A tryptophan sits on a helix of this bacterial TIR-like domain-containing protein, offering a binder both a broad aromatic face and a hydrogen bond donor. The site around it combines hydrophobic and charged side chains with an exposed strand edge.

Target sequence: MATRSRVFSSVDYDNDKNYQNLLRAWNKNPEFEFTWNETSPSEAIDSRNADAIKATLSRMINEATHFLCIVGKSTAKSRWVDWEIRKAIELKKKLVGVKIDRDNTTPNALLNAGASWAMSFSQEAILKALKGV

Starting design, a 66-residue minibinder: QRVSVYGLDEDFVEAMARDDPDARAVLEAYRRAKAEGQARNFHFGPESTPAQQGALIQLLKKQLDQ

Modelled complex:
């Protein structure tokens, strides 16, 4: 039985959340499969504690096989996206970047990190990029 | 699957829920817990969708940044 790819997606939520939702909607296609990891803490999350949030994110990233960064106009400036990319590299995840617009700035942590790239937000480009790592 | 959260800021969640139906689901669950006297240790799920749980994580990130 083939194991389906489990993808953690990182996004500048305030500006680009609809693209993350599109990925979730496309997950109905077996060839374009994303599996979102749910939080399963043994203890409750203190929402005022950054280390607790980071531990939750680290577990979610670590349970994925692929890390996919959605790159919009402001994504390269997001502290949380930067942190998530660096964590995914530390955890040796297969890295994929998706440029909503090919002229969008690449987050610094993804430069020369061995990421595969989709240069447009289409199912075909994203699937090809996921398969390329 | 259920996520347990302490310290959620209702006013912040309400602001985000204005245009985000996934954040709105978090707000509704929080208000239900509050009506039951249990807002201090807020539980979200088990019937939540991945999108709704993703919205919760984003709300927590934004609450930390304020």
């Amino acid at each position: 039985m083939a194991t389906r790819s489990r993808v953690f997606s990182s996004v500048d939520y305030d500006n680009d959340k609809n693209y993350q939702n599109l990925l979730r909607a496309w997950n109905k296609n077996p060839e374009f499969e994303f599996t979102w990891n749910e939080t399963s803490p043994s203890e409750a999350i203190d929402s005022r504690n950054a280390d607790a949030i980071k531990a939750t994110l680290s577990r979610m990233i670590n349970e994925a096989t692929h890390f996919l960064c959605i790159v919009g106009k402001s994504t390269a400036k997001s502290r949380w996206v930067d942190w998530e990319i660096r964590k995914a590299i530390e955890l040796k995840k297969k890295l994929v970047g998706v440029k909503i617009d090919r002229d969008n700035t690449t987050p610094n942590a993804l430069l020369n990190a061995g990421a595969s790239w989709a240069m447009s937000f289409s199912q075909e480009a994203i699937l090809k990029a996921l398969k390329g790592v | 699957q259920r996520v347990s959260v302490y310290g959620l800021d209702e006013d912040f969640v309400e602001a985000m829920a204005r245009d985000d139906p996934d954040a709105r689901a978090v707000l509704e669950a929080y208000r239900r817990a509050k009506a039951e006297g249990q807002a201090r240790n807020f539980h979200f799920g088990p019937e939540s969708t991945p999108a709704q749980q993703g919205a919760l994580i984003q709300l927590l990130k934004k609450q930390l940044d304020q």

At the start, the binder's first strand pairs with the target's backbone at Ile45 and Ser47, while its third helix lies against the target's Tyr13, Ile53, Leu57 and that tryptophan, Trp80. Each new design makes replacements in the working design, the best one so far. Every structure and every effect on binding here comes from computation rather than experiment.

## Lysine to methionine

I'm tempted to drop K61M. Would that mean missing a better binder?

Prediction: No, drop it; binding declines. The binder's Lys61, on helix 3, rests against target Leu57 and Trp80 and forms a salt bridge with Glu84. Methionine keeps a long hydrophobic chain but has no charge, which may be why this design finds no reliable pose.

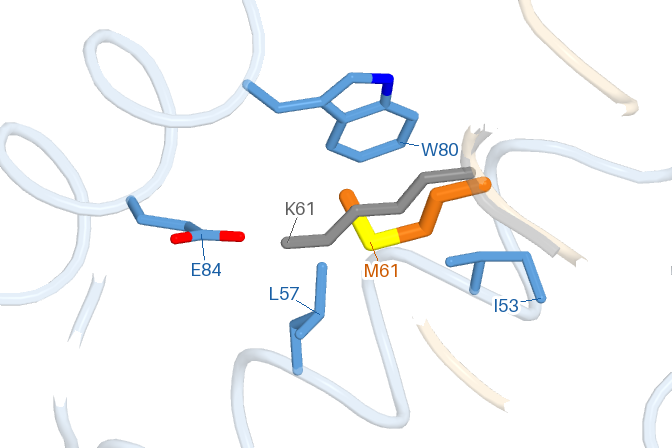
K61M is overlaid on the earlier pose, with the old side chain gray, the new one orange, and target Ile53, Leu57, Trp80 and Glu84 blue. Only one of the repeated predictions is pictured each time, with dashes for its possible hydrogen bonds; a bond that most other predictions lack is treated as absent in the text.

## The loop after strand 1

Verdict on L8N?

Prediction: Detrimental. The binder's Leu8 only grazes target Ser47, yet with polar asparagine there, the binder's placement becomes uncertain. So slight a contact doesn't explain the loss.

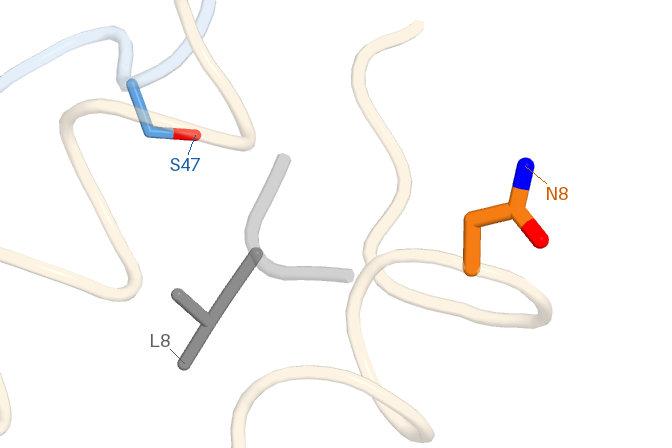
L8N is overlaid on the earlier pose beside target Ser47.

## An aromatic ring on helix 3

Is V3I with G54F and Q58N an upgrade over the working design?

Prediction: Yes, it's an upgrade, and all three carry forward. Where binder Gly54 hardly reached target Arg24, phenylalanine meets the target's Phe8 and Met60. On strand 1, Ile3 turns a glancing touch of target Ile45 into real packing, while Asn58 keeps glutamine's contact with target Tyr13. Burying more hydrophobic surface probably helps, though no single replacement can claim the credit.

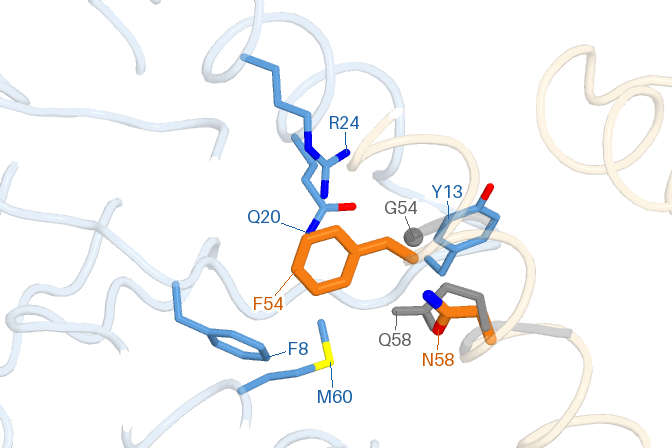
G54F and Q58N appear with target Phe8, Tyr13, Gln20, Arg24 and Met60.

## Proline in the strand

Would skipping S4P, A51G and D65E together mean missing a better binder?

Prediction: No; binding declines, and no clear pose emerges. In the working design, Ser4 pairs with the backbone of target Ile45, Ala51 lies by target Arg24, and Asp65 hydrogen-bonds to target Trp80. Proline lacks the backbone NH used in strand pairing and glycine can loosen a helix, so either could contribute.

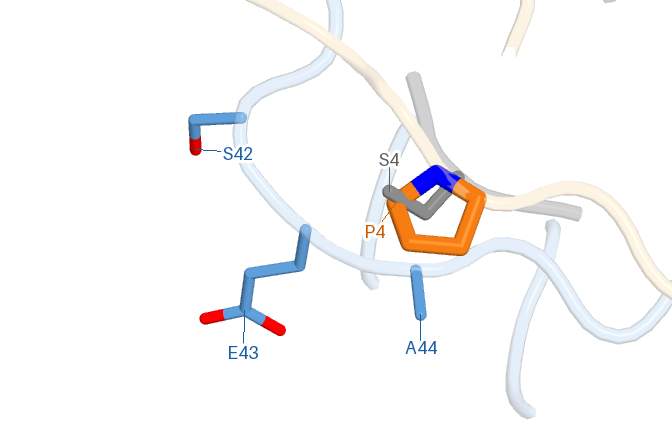
S4P appears with target Ser42, Glu43 and Ala44.

## Moving a branch

Verdict on L64I?

Prediction: Beneficial, so it joins the working design. Near the end of helix 3, Leu64 touches target Arg48, Ala50, Ile53 and Trp80. Isoleucine trades Trp80 for the target's Asn49, suggesting that a branch nearer the backbone fits this loop better. The gain comes even though binder Tyr6 leaves target Asp46 and binder Phe54 leaves target Phe8.

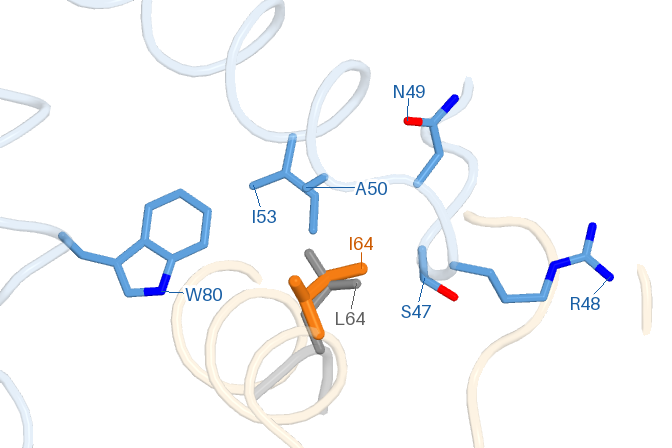
L64I appears with target Arg48, Asn49, Ala50, Ile53 and Trp80.

## Along helix 3

Is A51S with L60G and D65H an upgrade?

Prediction: No, it's a large downgrade, with no dependable pose. Beforehand, binder Leu60 lies against target Ile45 and Ile53, Asp65 bonds to target Trp80, and Ala51 skims target Asn21 and Arg24. Glycine removes the leucine's packing and may destabilize the helix, but its effect isn't isolated.

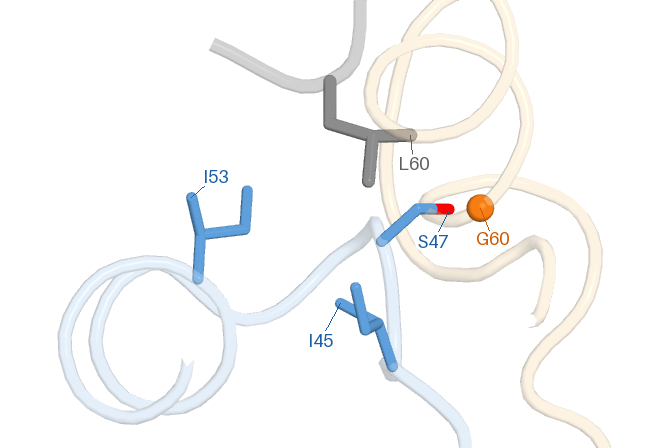
L60G is overlaid on the earlier pose with target Ile45, Ser47 and Ile53.

## Strand, loop and helix

I'm tempted to drop the design with Y6G, L8Q and K61R. Would I miss a better binder?

Prediction: No, drop it; binding declines sharply. The binder's Tyr6 covers target Ala44 and pairs with Ile45 and Ser47, and binder Leu8 now also has a backbone hydrogen bond to Ser47. The new design can't be placed reliably. Glycine may slacken the strand, and arginine, though still positive, may not fit Lys61's spot by target Trp80 and Glu84.

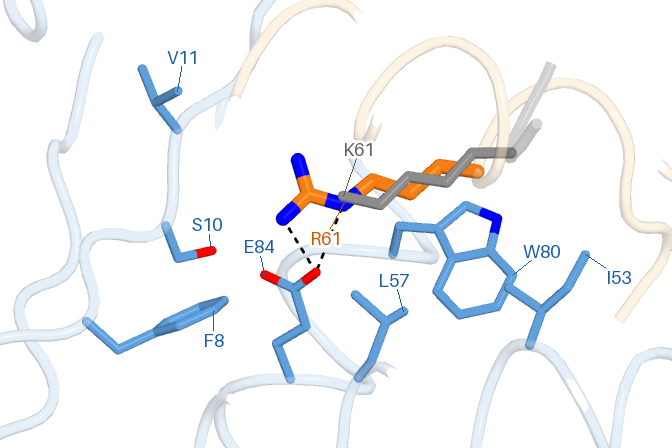
K61R appears among target residues including Ile53, Leu57, Trp80 and Glu84.

## Proline in the helix

Verdict on S4A, N58Q and K61P together?

Prediction: Strongly detrimental, leaving the pose unresolved. Proline gives up binder Lys61's salt bridge to target Glu84 and tends to kink helices, making it the likeliest cause. The milder replacements, at Ser4 opposite target Ile45 and Asn58 against target Tyr13, can't be ruled out.

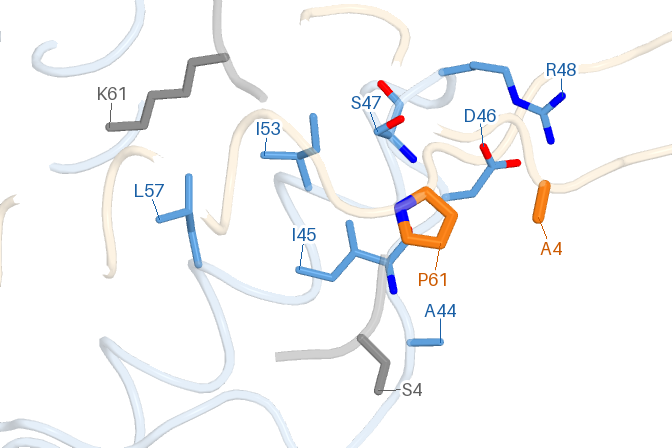
K61P and S4A are overlaid on the earlier pose near target Ala44, Ile45, Ile53 and Leu57.

## Lysine to serine

Is K62S an upgrade over the working design?

Prediction: No, it's a large downgrade. On helix 3, Lys62 forms a salt bridge with target Asp14, which serine reduces to a hydrogen bond. A new bridge from binder Asp65 to target Arg79 doesn't compensate, suggesting that positive charge opposite Asp14 matters.

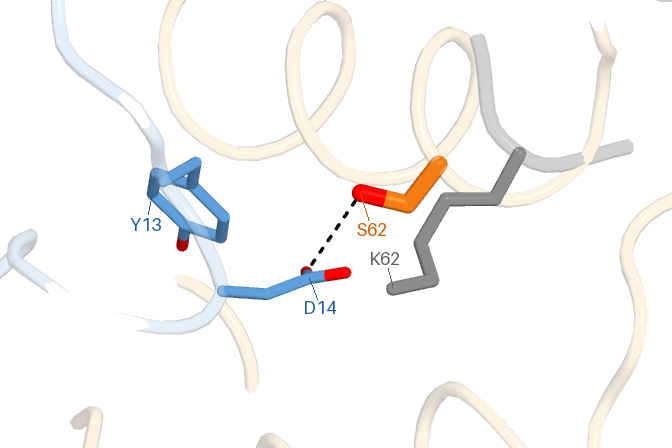
K62S appears with target Tyr13 and Asp14.

## Leucine to alanine

I'm tempted to drop L60A. Would that mean missing a better binder?

Prediction: Yes, keep it; it binds better and becomes the working design. Alanine gives up leucine's contact with target Ile45, keeps Ile53 and adds Ser47. The binder's Ile3 shifts from target Pro41 to Ile45, and its Arg2 and Ser4 gain backbone bonds to target Glu43, although Ser4 no longer leans on target Ala44. A smaller helix residue seems to leave room for the strands to pair further.

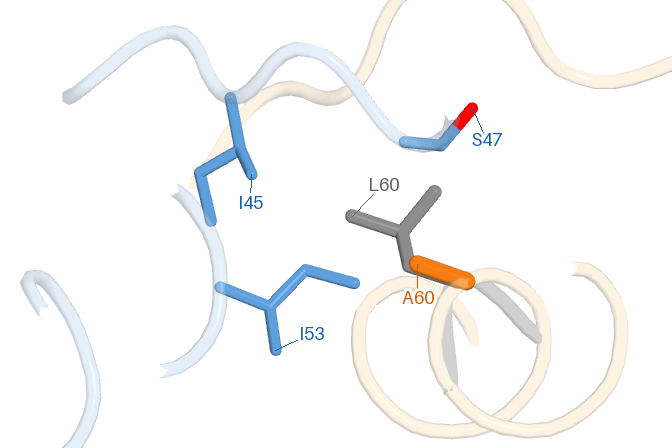
L60A appears with target Ile45, Ser47 and Ile53.

## Acid to amide

Verdict on D20N?

Prediction: Neutral, so Asp20 stays. This binder loop residue hydrogen-bonds to and rests against target Tyr13, and forms a salt bridge with Lys17. Asparagine keeps only the hydrogen bond, and binder Asp22 loses its bridge to Lys17 too. Those charge pairs may add little, perhaps because water competes for them.

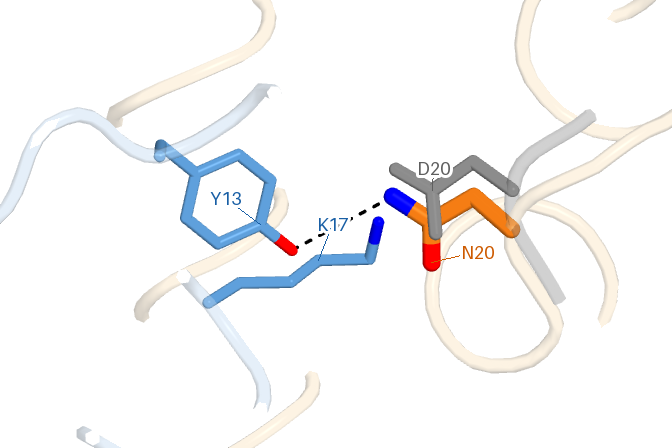
D20N appears with target Tyr13 and Lys17.

## On and off the interface

Is S4V with V13L and E47Q an upgrade?

Prediction: No, it's a sideways move, and the working design stands. Binder Val4 keeps serine's backbone pairing with target Ile45, loses it with Glu43 and picks up packing against Ala44, changes that may cancel out. Binder positions 13 and 47 make no lasting target contact before or after.

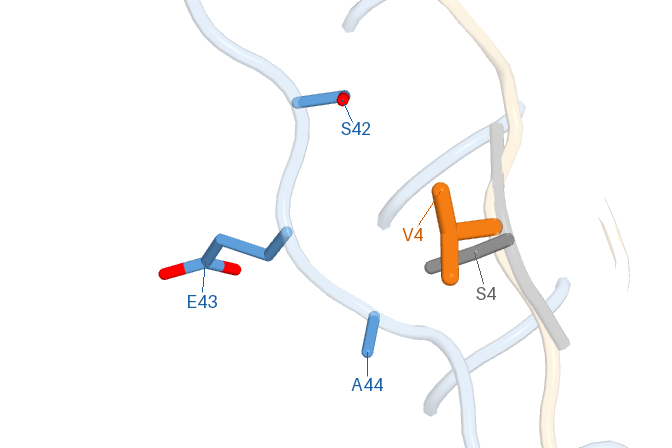
S4V appears with target Ser42, Glu43 and Ala44.

## Rearranging the rings

Would passing over S4A with F54H and D65W mean missing a better binder?

Prediction: No; binding declines. The binder's Phe54 by now nestles against target Val11, Tyr13 and Gln20, whereas histidine turns to Arg24. Binder Trp65 exchanges aspartate's hydrogen bond to target Trp80 for packing against the target's Lys54, Arg79 and Trp80. Binder Ala4 keeps serine's strand pairing. Vacating the phenylalanine's patch is a plausible cost, though it isn't tested alone here.

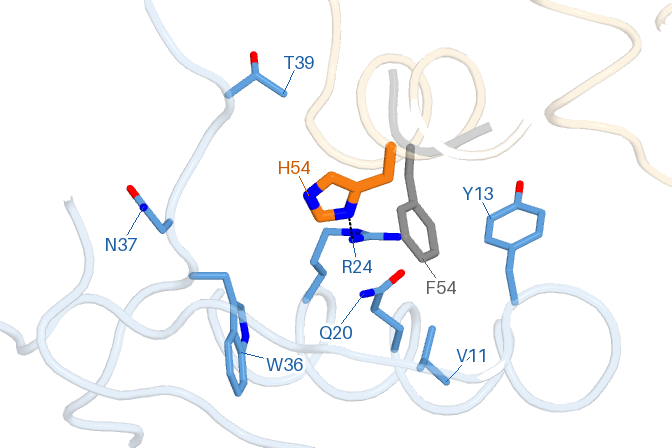
F54H appears among target residues including Val11, Tyr13, Gln20 and Arg24.

## Phenylalanine to lysine

Verdict on F54K?

Prediction: Strongly detrimental. A flexible, charged chain replaces the ring lying against target Val11, Tyr13 and Gln20, and no convincing pose remains. This replacement comes alone, giving firmer grounds to infer that the patch prefers a hydrophobic partner.

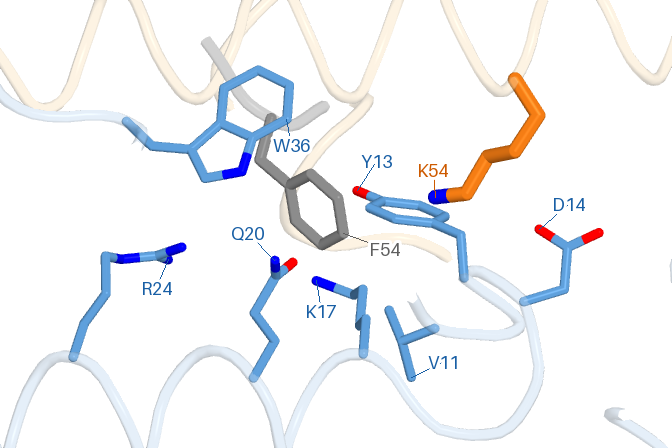
F54K is overlaid on the earlier pose near target Val11, Tyr13, Gln20 and Arg24.

## Reversing charges

Is D20K with N58Q and K61E an upgrade?

Prediction: No, it's a steep downgrade, and the binder's position is uncertain. Binder Asp20 pairs with target Lys17, and Lys61 with target Glu84, so both reversals would bring like charges together. Repulsion is a reasonable guess, but can't be separated from lengthening Asn58 beside target Tyr13.

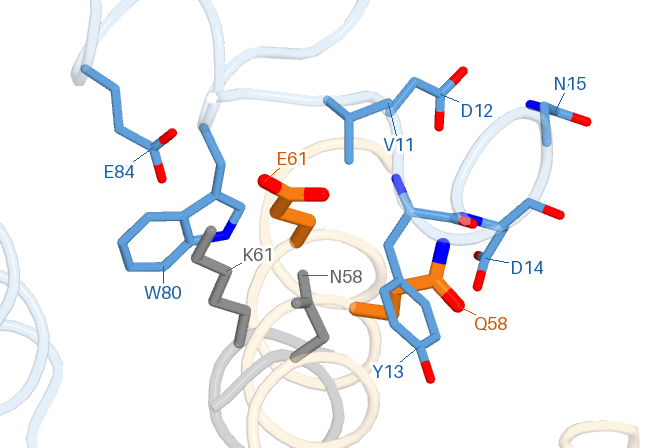
K61E and N58Q are overlaid on the earlier pose near target Tyr13, Asp14, Trp80 and Glu84.

## Alanine to phenylalanine

I'm tempted to drop A55F. Would I miss a better binder?

Prediction: No, drop it; binding declines. On helix 3, Ala55 just brushes target Tyr13, and phenylalanine makes fuller contact. But binder Asp20 loses its hydrogen bond to that tyrosine, and Arg2 and Ser4 unpair from target Glu43. The added bulk appears to disturb more than it contributes.

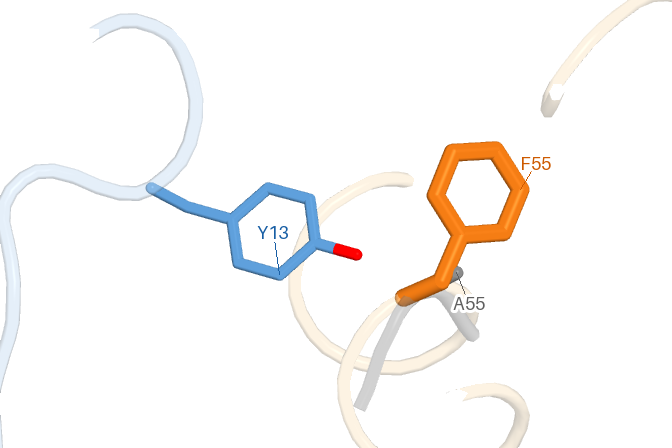
A55F appears with target Tyr13.

## Isoleucine to lysine

Verdict on I57K?

Prediction: Strongly detrimental, with no trustworthy pose. The binder's Ile57, on helix 3, touches the target's Leu57 only lightly, so lost contact explains little. More likely, lysine brings a charge into hydrophobic surroundings, where shedding its water is costly.

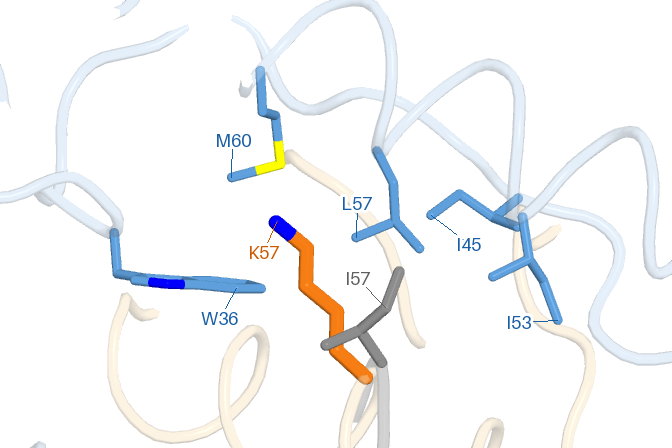
I57K is overlaid on the earlier pose with target Trp36, Ile45, Ile53, Leu57 and Met60.

## Valine with new charges

Is S4V with D11R and H43E an upgrade?

Prediction: Yes, it's an upgrade, and all three are kept. Binder Val4 retains serine's backbone pairing with target Glu43 and Ile45. Binder position 11 stays clear of the target, and position 43 loses histidine's faint touch of target Ala44. Elsewhere, binder Val5 and Asp65 gain packing against target Ile45 and Trp80 respectively, while binder Ile3 and Leu8 lose some. Since S4V was also part of a neutral design, the new charges may matter, but the contacts don't show how.

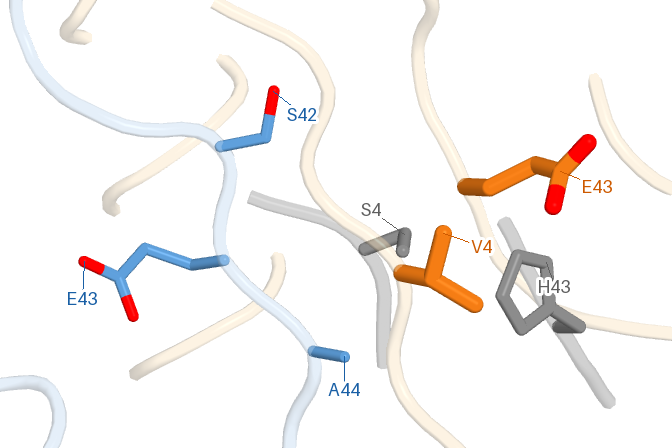
S4V and H43E appear with target Ser42, Glu43 and Ala44.

## What this target wants

The best design overall carries V3I, S4V, D11R, H43E, G54F, Q58N, L60A and L64I. It has a confidently modelled interface and is predicted to bind far better than the start.

Final sequence: QRIVVYGLDERFVEAMARDDPDARAVLEAYRRAKAEGQARNFEFGPESTPAQQFALINLAKKQIDQ

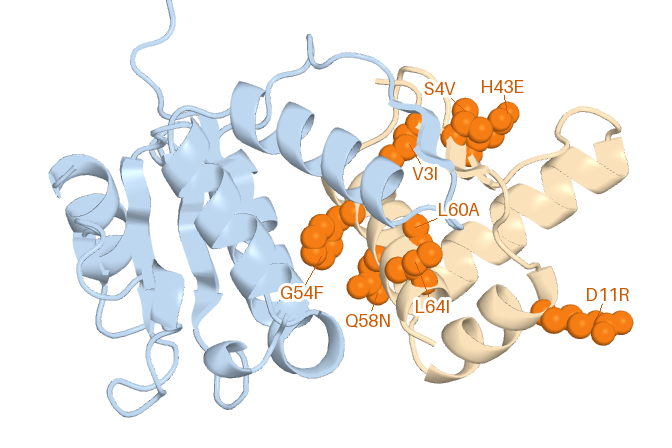
The final complex shows the target in pale blue and the binder in pale orange, with side chains that differ from the start as orange spheres.

The predictions favor a binder that pairs a strand with the target's edge and lays a helix alongside. Binder positions 2, 4 and 6 make backbone bonds along target Glu43, Ile45 and Ser47. Serine and valine both serve at position 4, with valine at 5 and tyrosine at 6 supplying packing.

On the helix, they favor hydrophobic side chains of particular sizes: phenylalanine at 54 against target Val11 and Tyr13, isoleucine at 57 by target Met60, a small alanine at 60 by target Ile53, and isoleucine at 64 against target Arg48 and Asn49. They also favor lysine at 61, reaching past target Trp80 to Glu84, and at 62, facing target Asp14. The negative charge at binder position 20 looks less important.

They argue against lysine at 54 or 57, a bulky ring at 55, and losing the positive charge at 61 or 62. Introducing proline or glycine into the contacting strand or helix also looks unwise, though that evidence comes only from designs with several replacements.